Side-chain replacements in a minibinder against Limosilactobacillus acylphosphatase

The target is an acylphosphatase from Limosilactobacillus, a small enzyme of a family that hydrolyzes acyl phosphates. The site consists of a beta strand and the face of a neighboring helix, and the binder is a 66-residue minibinder.

Target sequence: MVNVQLTITGHVQGVGFRWGTLKLAQELGITGFVRNQADGTVYVEAQGSDKVVAAFIRRLAAGPTPYAIVDRIRQTAAPLADYDDRFTVRP

Starting binder sequence: MSYIIALKNTAKGETIYYAIKNEEQLEAAVKKYSSAIRKAIIEAYRKAKAAGLDDEEAVVIEIEEQ

Backbone model:
Amino acid sequence: MVNVQLTITGHVQGVGFRWGTLKLAQELGITGFVRNQADGTVYVEAQGSDKVVAAFIRRLAAGPTPYAIVDRIRQTAAPLADYDDRFTVRP
Amino acid sequence: MSYIIALKNTAKGETIYYAIKNEEQLEAAVKKYSSAIRKAIIEAYRKAKAAGLDDEEAVVIEIEEQ
């Protein structure tokens, strides 16, 4: 089990990115959350097995929706947390 | 088709992922890195493209740059 913080840079707001991220997280069994940031990036916390988290990041980098364009994703480690076995979209 | 390159920086404790679709995006991704890291990224991209790898696999490069 790992937890990661992701900062996603690109054309990622106003293109359904957060909802695509939610659907992907539910598909893979990832817990955590996604939110827009004021600087135009998207922030994600994602918790799951090493293998599943790696797959989640690759799918995000490739673009989880047709109109999203991901320039880069910065990943850093985070402590394990309790997300109530859910992945949510936060304001 | 995108090729995923992951730059794992152990000195910073971070990994940067790039989804590179073409030579223009490759050039943009490499321009801020040292000559050695730039070469490694270019080689990884060209190797992945020649091998027909898709975005289901990331090529991981470990770096120590600050």

All structures and outcomes here are computed, and none has been confirmed by experiment.

In the starting model, the binder's second strand pairs with the target strand spanning V70 to A77, with backbone hydrogen bonds from binder T15 to target Q75 and from binder Y17 to target I73. Binder E14, I16 and Y18 lie against the target's R72 and R74, while binder Y17, A19, D55 and E56 reach the target helix at I57, A61, A62 and R58, respectively. Each mutant is made from, and compared with, the parent sequence, meaning the best design up to that point.

E56W replaces a binder loop glutamate that makes a backbone hydrogen bond with target R58. Our calculations indicate that it disfavors complex formation, and it is not kept. The tryptophan rests on target A62, but the bond to R58 disappears, as does the packing of binder D55 on A62. Binder I4 takes over from A19 against target A61, and A19 gains a backbone hydrogen bond with target D71. The large ring seems to rearrange the interface at a net cost.

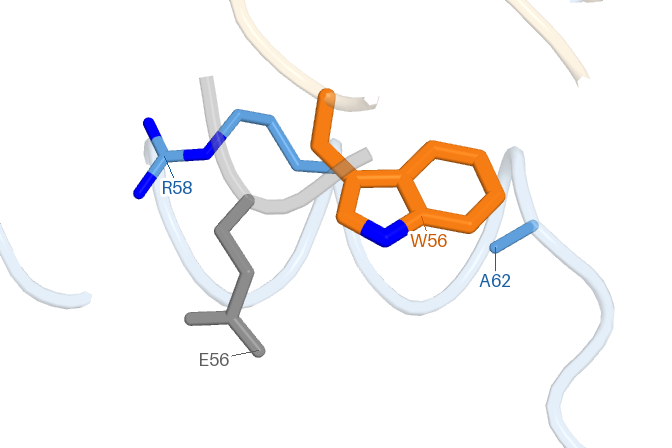
E56W near target R58 and A62, with the old side chain in gray, the new one in orange and target residues in blue. The close-ups each come from a single predicted structure, whose polar contacts are dashed; a bond that most other predictions lack is treated as absent in the text.

T15F puts an aromatic ring on the binder strand where threonine pairs through its backbone with target Q75. The predicted binding verdict is much worse, so T15 stays. The mutant cannot be placed reliably on the target, leaving no contacts to interpret. Losing a beta-branched residue, a shape well suited to strands, may be part of the cause.

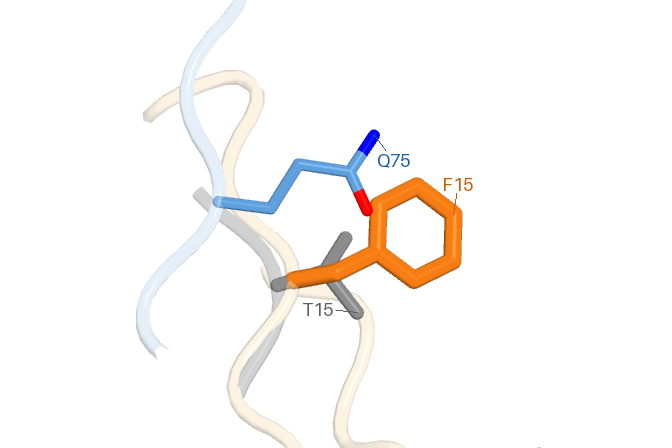
T15F shown with target Q75.

A29V enlarges an alanine in the binder's first helix that has no consistent contact with the target. The variant shows improved predicted binding and becomes the parent sequence. The valine also stays off the target, and the only contact change is that binder A19 eases away from target A61. The contacts do not explain the gain, though better packing within the binder is possible.

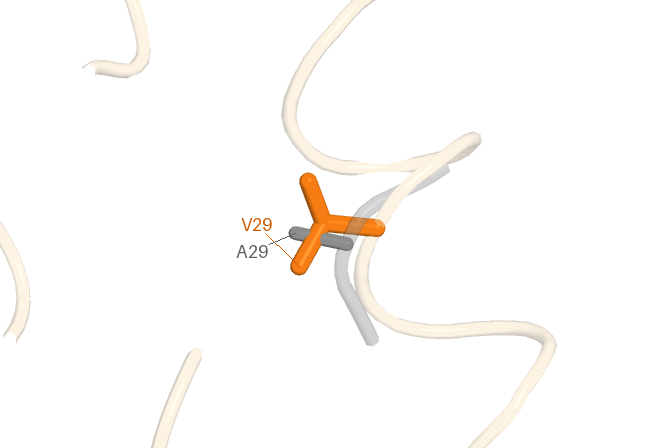
A29V, with no target residue near enough to draw.

Y17Q changes the binder tyrosine that lies against target I57, I73 and Q75 and hydrogen-bonds to Q75 and the I73 backbone. The calculations indicate that this strongly disfavors complex formation, and Y17 is retained. Glutamine preserves the hydrogen bonds and still touches both isoleucines, but loses the packing against Q75, while binder A19 returns to target A61. A flexible amide probably covers this hydrophobic patch much less well than a ring.

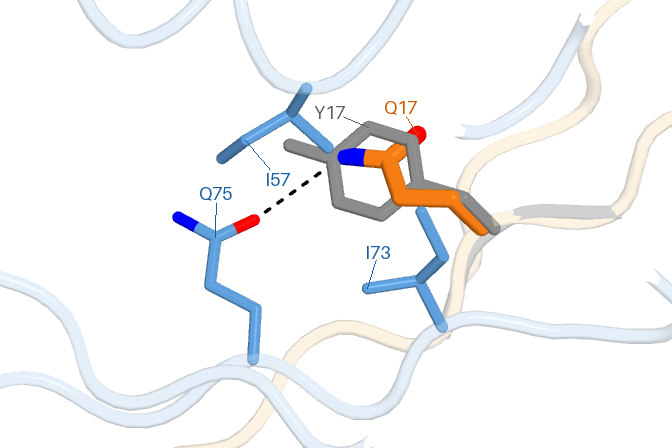
Y17Q shown with target I57, I73 and Q75.

A19P alters a binder strand alanine that now only grazes target A61. The modelled verdict on binding is an improvement, and P19 joins V29 in the parent sequence. Proline sits against both A61 in the target helix and V70 in the target strand. Its compact nonpolar ring plausibly fills the space between them, and its restricted backbone may also steady this part of the binder.

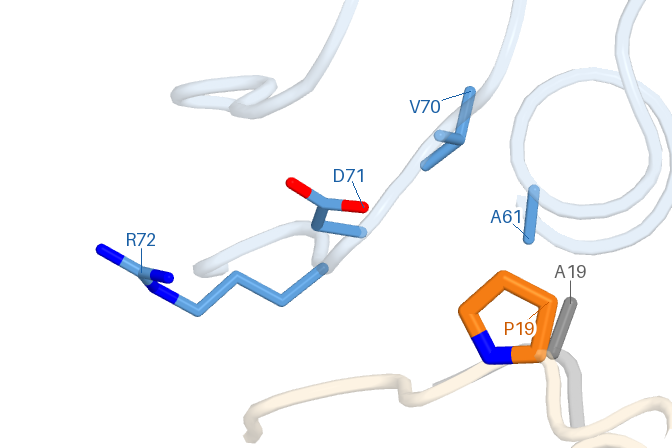
A19P shown with target A61, V70, D71 and R72.

Q66N shortens the binder's C-terminal residue, which makes no lasting contact with the target. The variant shows essentially unchanged predicted binding and is not carried forward. Asparagine does not engage the target either, as might be expected of a similar amide at the chain's end.

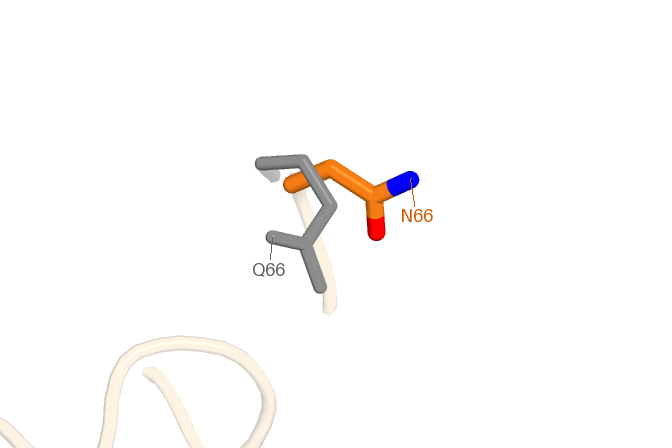
Q66N, with no target residue in drawing range.

I37V trims a side chain in the binder's second helix, outside the interface. By calculation it is about neutral toward complex formation, so I37 stays. Valine adds no target contact, and the binder apparently tolerates the slightly smaller hydrophobic group.

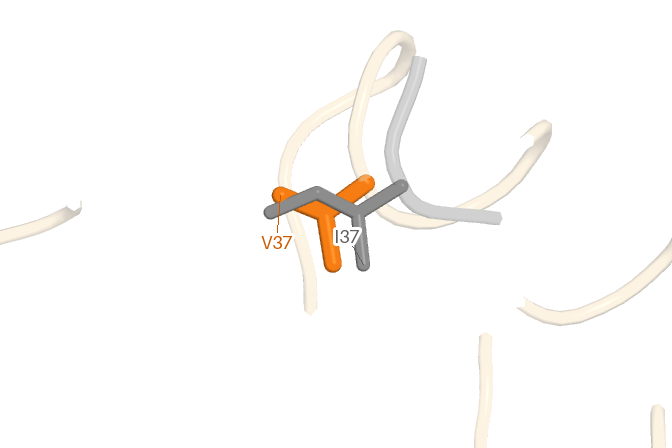
I37V, with no target residue close enough to show.

T15I swaps the binder threonine paired with target Q75 for a nonpolar, beta-branched residue. The predicted binding verdict is steady, and the parent sequence keeps T15. Isoleucine maintains the backbone hydrogen bond and adds packing against Q75. This suggests that the threonine hydroxyl is dispensable and that the extra contact is worth little.

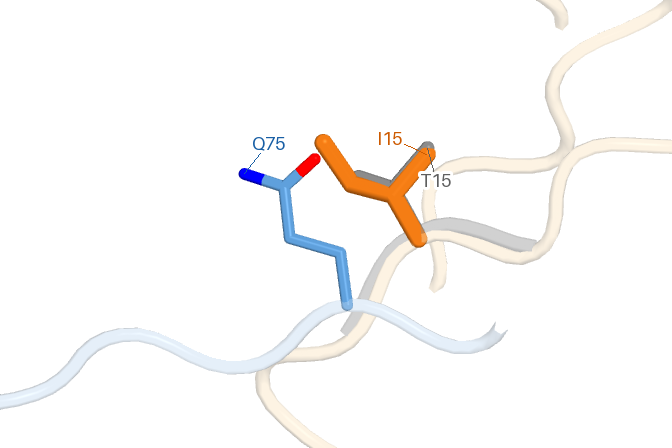
T15I shown with target Q75.

A36K introduces a positive charge in the binder's second helix, at an alanine with no regular target contact. The variant shows about the same computed binding and is set aside. Lysine finds no partner on the target and can presumably extend into solvent.

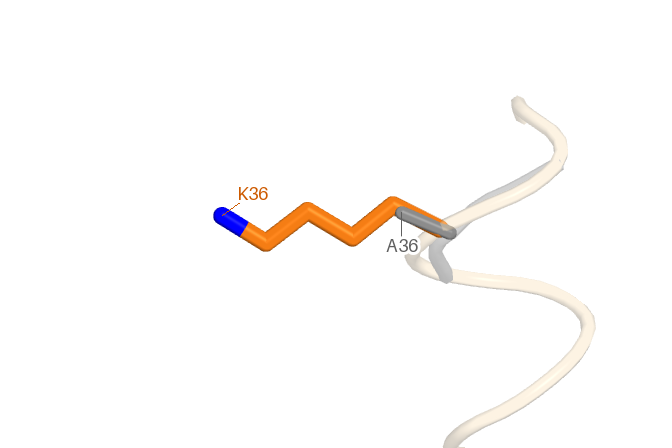
A36K, with no target residue near enough to appear.

Y17F removes the hydroxyl from the binder tyrosine that covers target I57, I73 and Q75 and hydrogen-bonds to Q75. Our calculations find it roughly neutral toward complex formation, and Y17 remains. Phenylalanine keeps all the packing and the backbone pairing with I73, giving up only the hydrogen bond to Q75. Since glutamine keeps that bond and fares badly, the ring appears to be what matters.

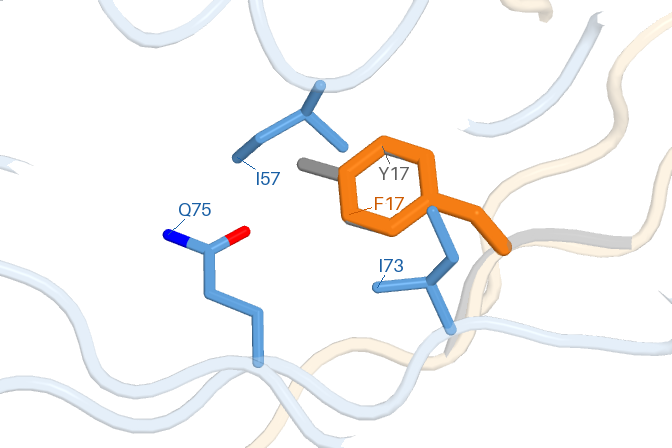
Y17F shown with target I57, I73 and Q75.

G13W places a bulky side chain on a binder strand glycine that only brushes target Q75, T76 and A77. The computed binding verdict is worse, so glycine stays. Tryptophan touches the same residues just as lightly, and the contacts offer no explanation. The binder may need glycine's small size or backbone freedom here.

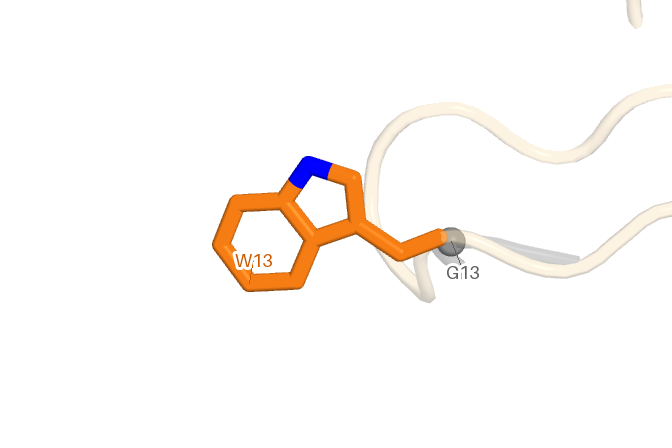
G13W, with no target residue close enough to draw.

Y17K puts a flexible, charged side chain in place of the binder ring that rests on target I57, I73 and Q75. The variant shows greatly reduced predicted binding and is dropped. Lysine holds the hydrogen bonds to Q75 and the I73 backbone but loses all the packing at this position, and binder D55 comes away from target A62. Again, hydrogen bonding seems unable to substitute for aromatic cover of the isoleucines.

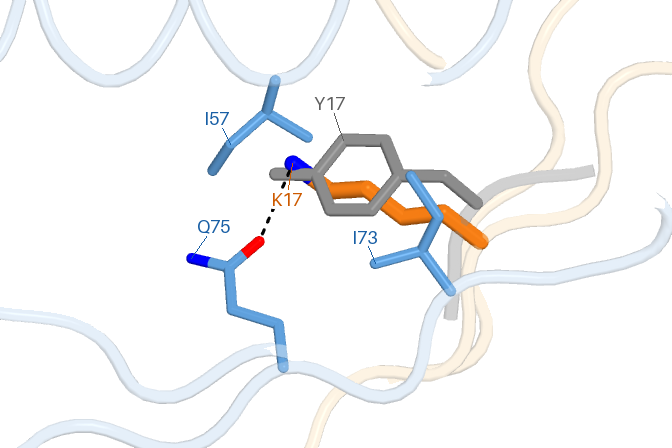
Y17K shown with target I57, I73 and Q75.

A44G removes a methyl group from the binder's second helix, at a position that does not engage the target. The calculations show little effect on complex formation, and A44 is kept. Glycine likewise makes no steady contact. It generally destabilizes helices, but any such cost is not evident in this comparison.

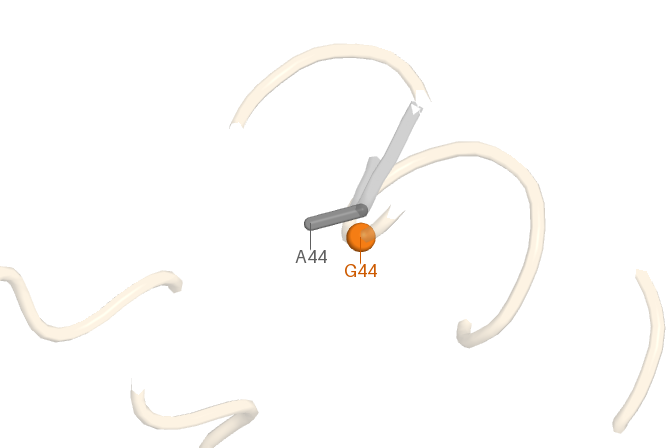
A44G, with no target residue within drawing distance.

T15N gives an amide side chain to the binder position whose backbone pairs with target Q75. The verdict is that modelled binding worsens, and the replacement is not adopted. Asparagine keeps the pairing and adds both packing and another hydrogen bond with Q75. Binder E14 gains contact with target T76 and binder V60 with target R58, but the binder's D55 and E56 lose their hold on target A62 and R58. Asparagine's weaker preference for strands may shift the binder enough to outweigh the additions.

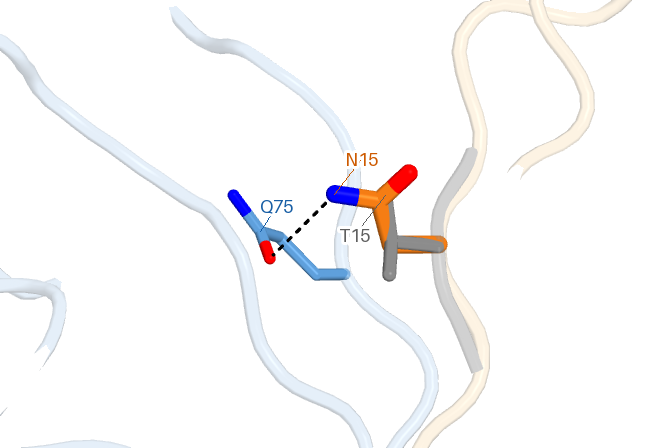
T15N shown with target Q75.

I4Y changes an isoleucine in the binder's first strand that lies against target R58 in the parent sequence. The variant shows sharply reduced predicted binding, so I4 stays. Tyrosine hydrogen-bonds to the backbone of target R58 and A62 and presses on A61 and A62, while binder D55 loses its contact with A62. The longer side chain may crowd the binder loop away from the helix.

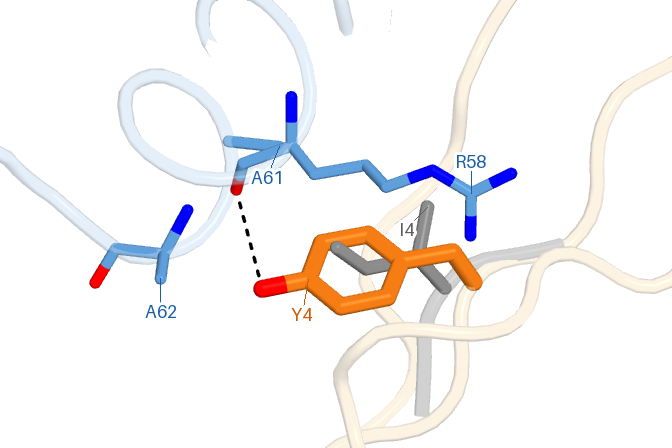
I4Y shown with target R58, A61 and A62.

E57T removes a negative charge from the binder loop, at a residue that only skims target R58. Our calculations indicate that it is about neutral toward complex formation, and the parent sequence is unchanged. Threonine makes equally slight contact, suggesting that the glutamate forms no important salt bridge with the arginine.

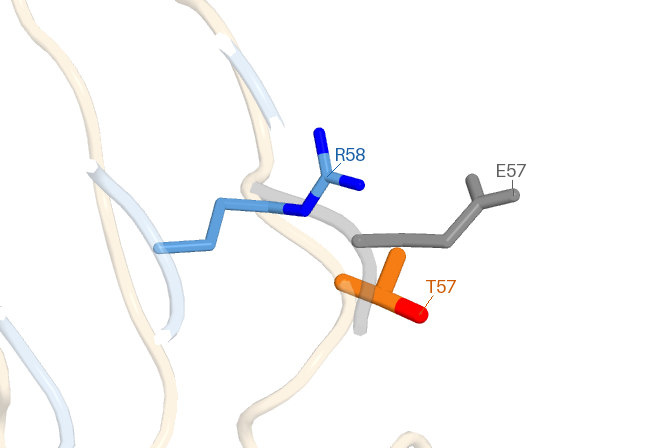
E57T shown with target R58.

T15L substitutes leucine for the binder threonine that bonds to the backbone of target Q75. The predicted binding verdict is worse, and T15 is retained. Leucine keeps the backbone bond and lies against Q75 just as isoleucine does, so the contacts do not separate them. Beta branching is the likely distinction, since threonine and isoleucine have it while leucine, asparagine and phenylalanine do not.

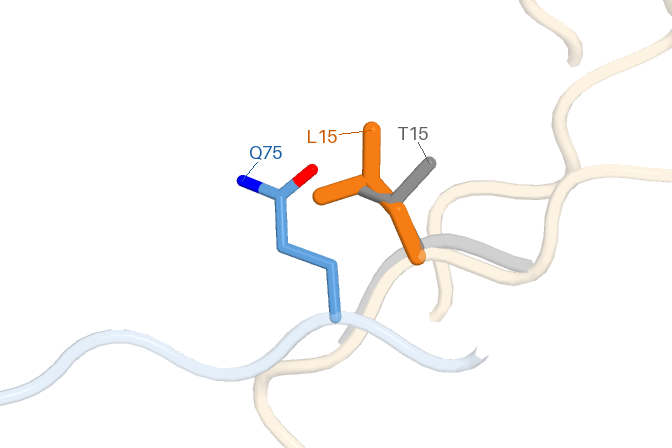
T15L shown with target Q75.

I4E puts a negative charge where the binder isoleucine meets target R58. The variant shows much weaker computed binding and is discarded. Glutamate still lies against R58, but no salt bridge appears, and binder D55 separates from target A62. The position probably suits a nonpolar group alongside the arginine's aliphatic stem, where a carboxylate would be costly to shield from water.

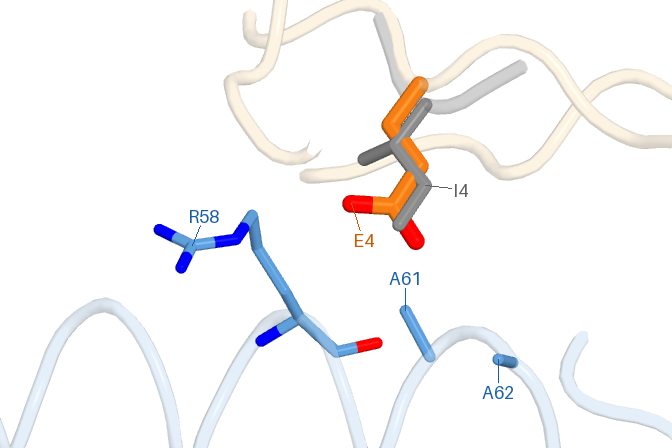
I4E shown with target R58, A61 and A62.

The best design overall is A29V/A19P, which is predicted to bind better than the starting sequence and has a confidently modelled interface.

Final binder sequence: MSYIIALKNTAKGETIYYPIKNEEQLEAVVKKYSSAIRKAIIEAYRKAKAAGLDDEEAVVIEIEEQ

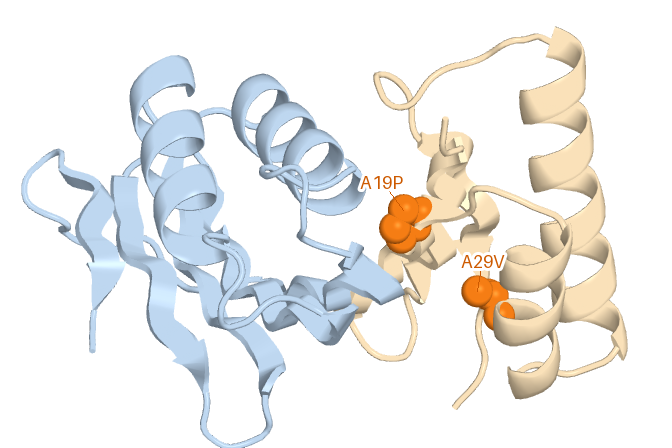
The whole final complex, with the target in pale blue, the binder in pale orange and the A29V/A19P side chains as orange spheres.

Against this target, the predictions favor a binder strand that pairs with the backbone of target I73 and Q75 while covering the nonpolar surface between strand and helix. Binder position 17 needs an aromatic ring over target I57 and I73, with tyrosine and phenylalanine about equal. Position 15 does best with beta-branched threonine or isoleucine, position 19 with proline against target A61 and V70, and position 4 with isoleucine against target R58. Valine is preferred to alanine at binder position 29, apparently for indirect reasons.

Around this core, binder E14 rests on target R74, binder I16 and Y18 on target R72, and binder A58 on target R58, though none of these is tested by replacement. Also untested is binder K32, whose positive charge sits close to target R72. The loop contacts from binder D55 to target A62 and binder E56 to target R58 look worth preserving, because every mutant that loses either fares worse, although that does not establish cause.

The predictions disfavor glutamine or lysine at binder position 17, the residues tried without beta branching at 15, tyrosine or glutamate at 4, and tryptophan at 13 or 56. They are indifferent to the replacements tried at 36, 37, 44, 57 and 66. Overall, they favor side chains that fit the existing strand pairing and hydrophobic packing over those that add new contacts while displacing old ones.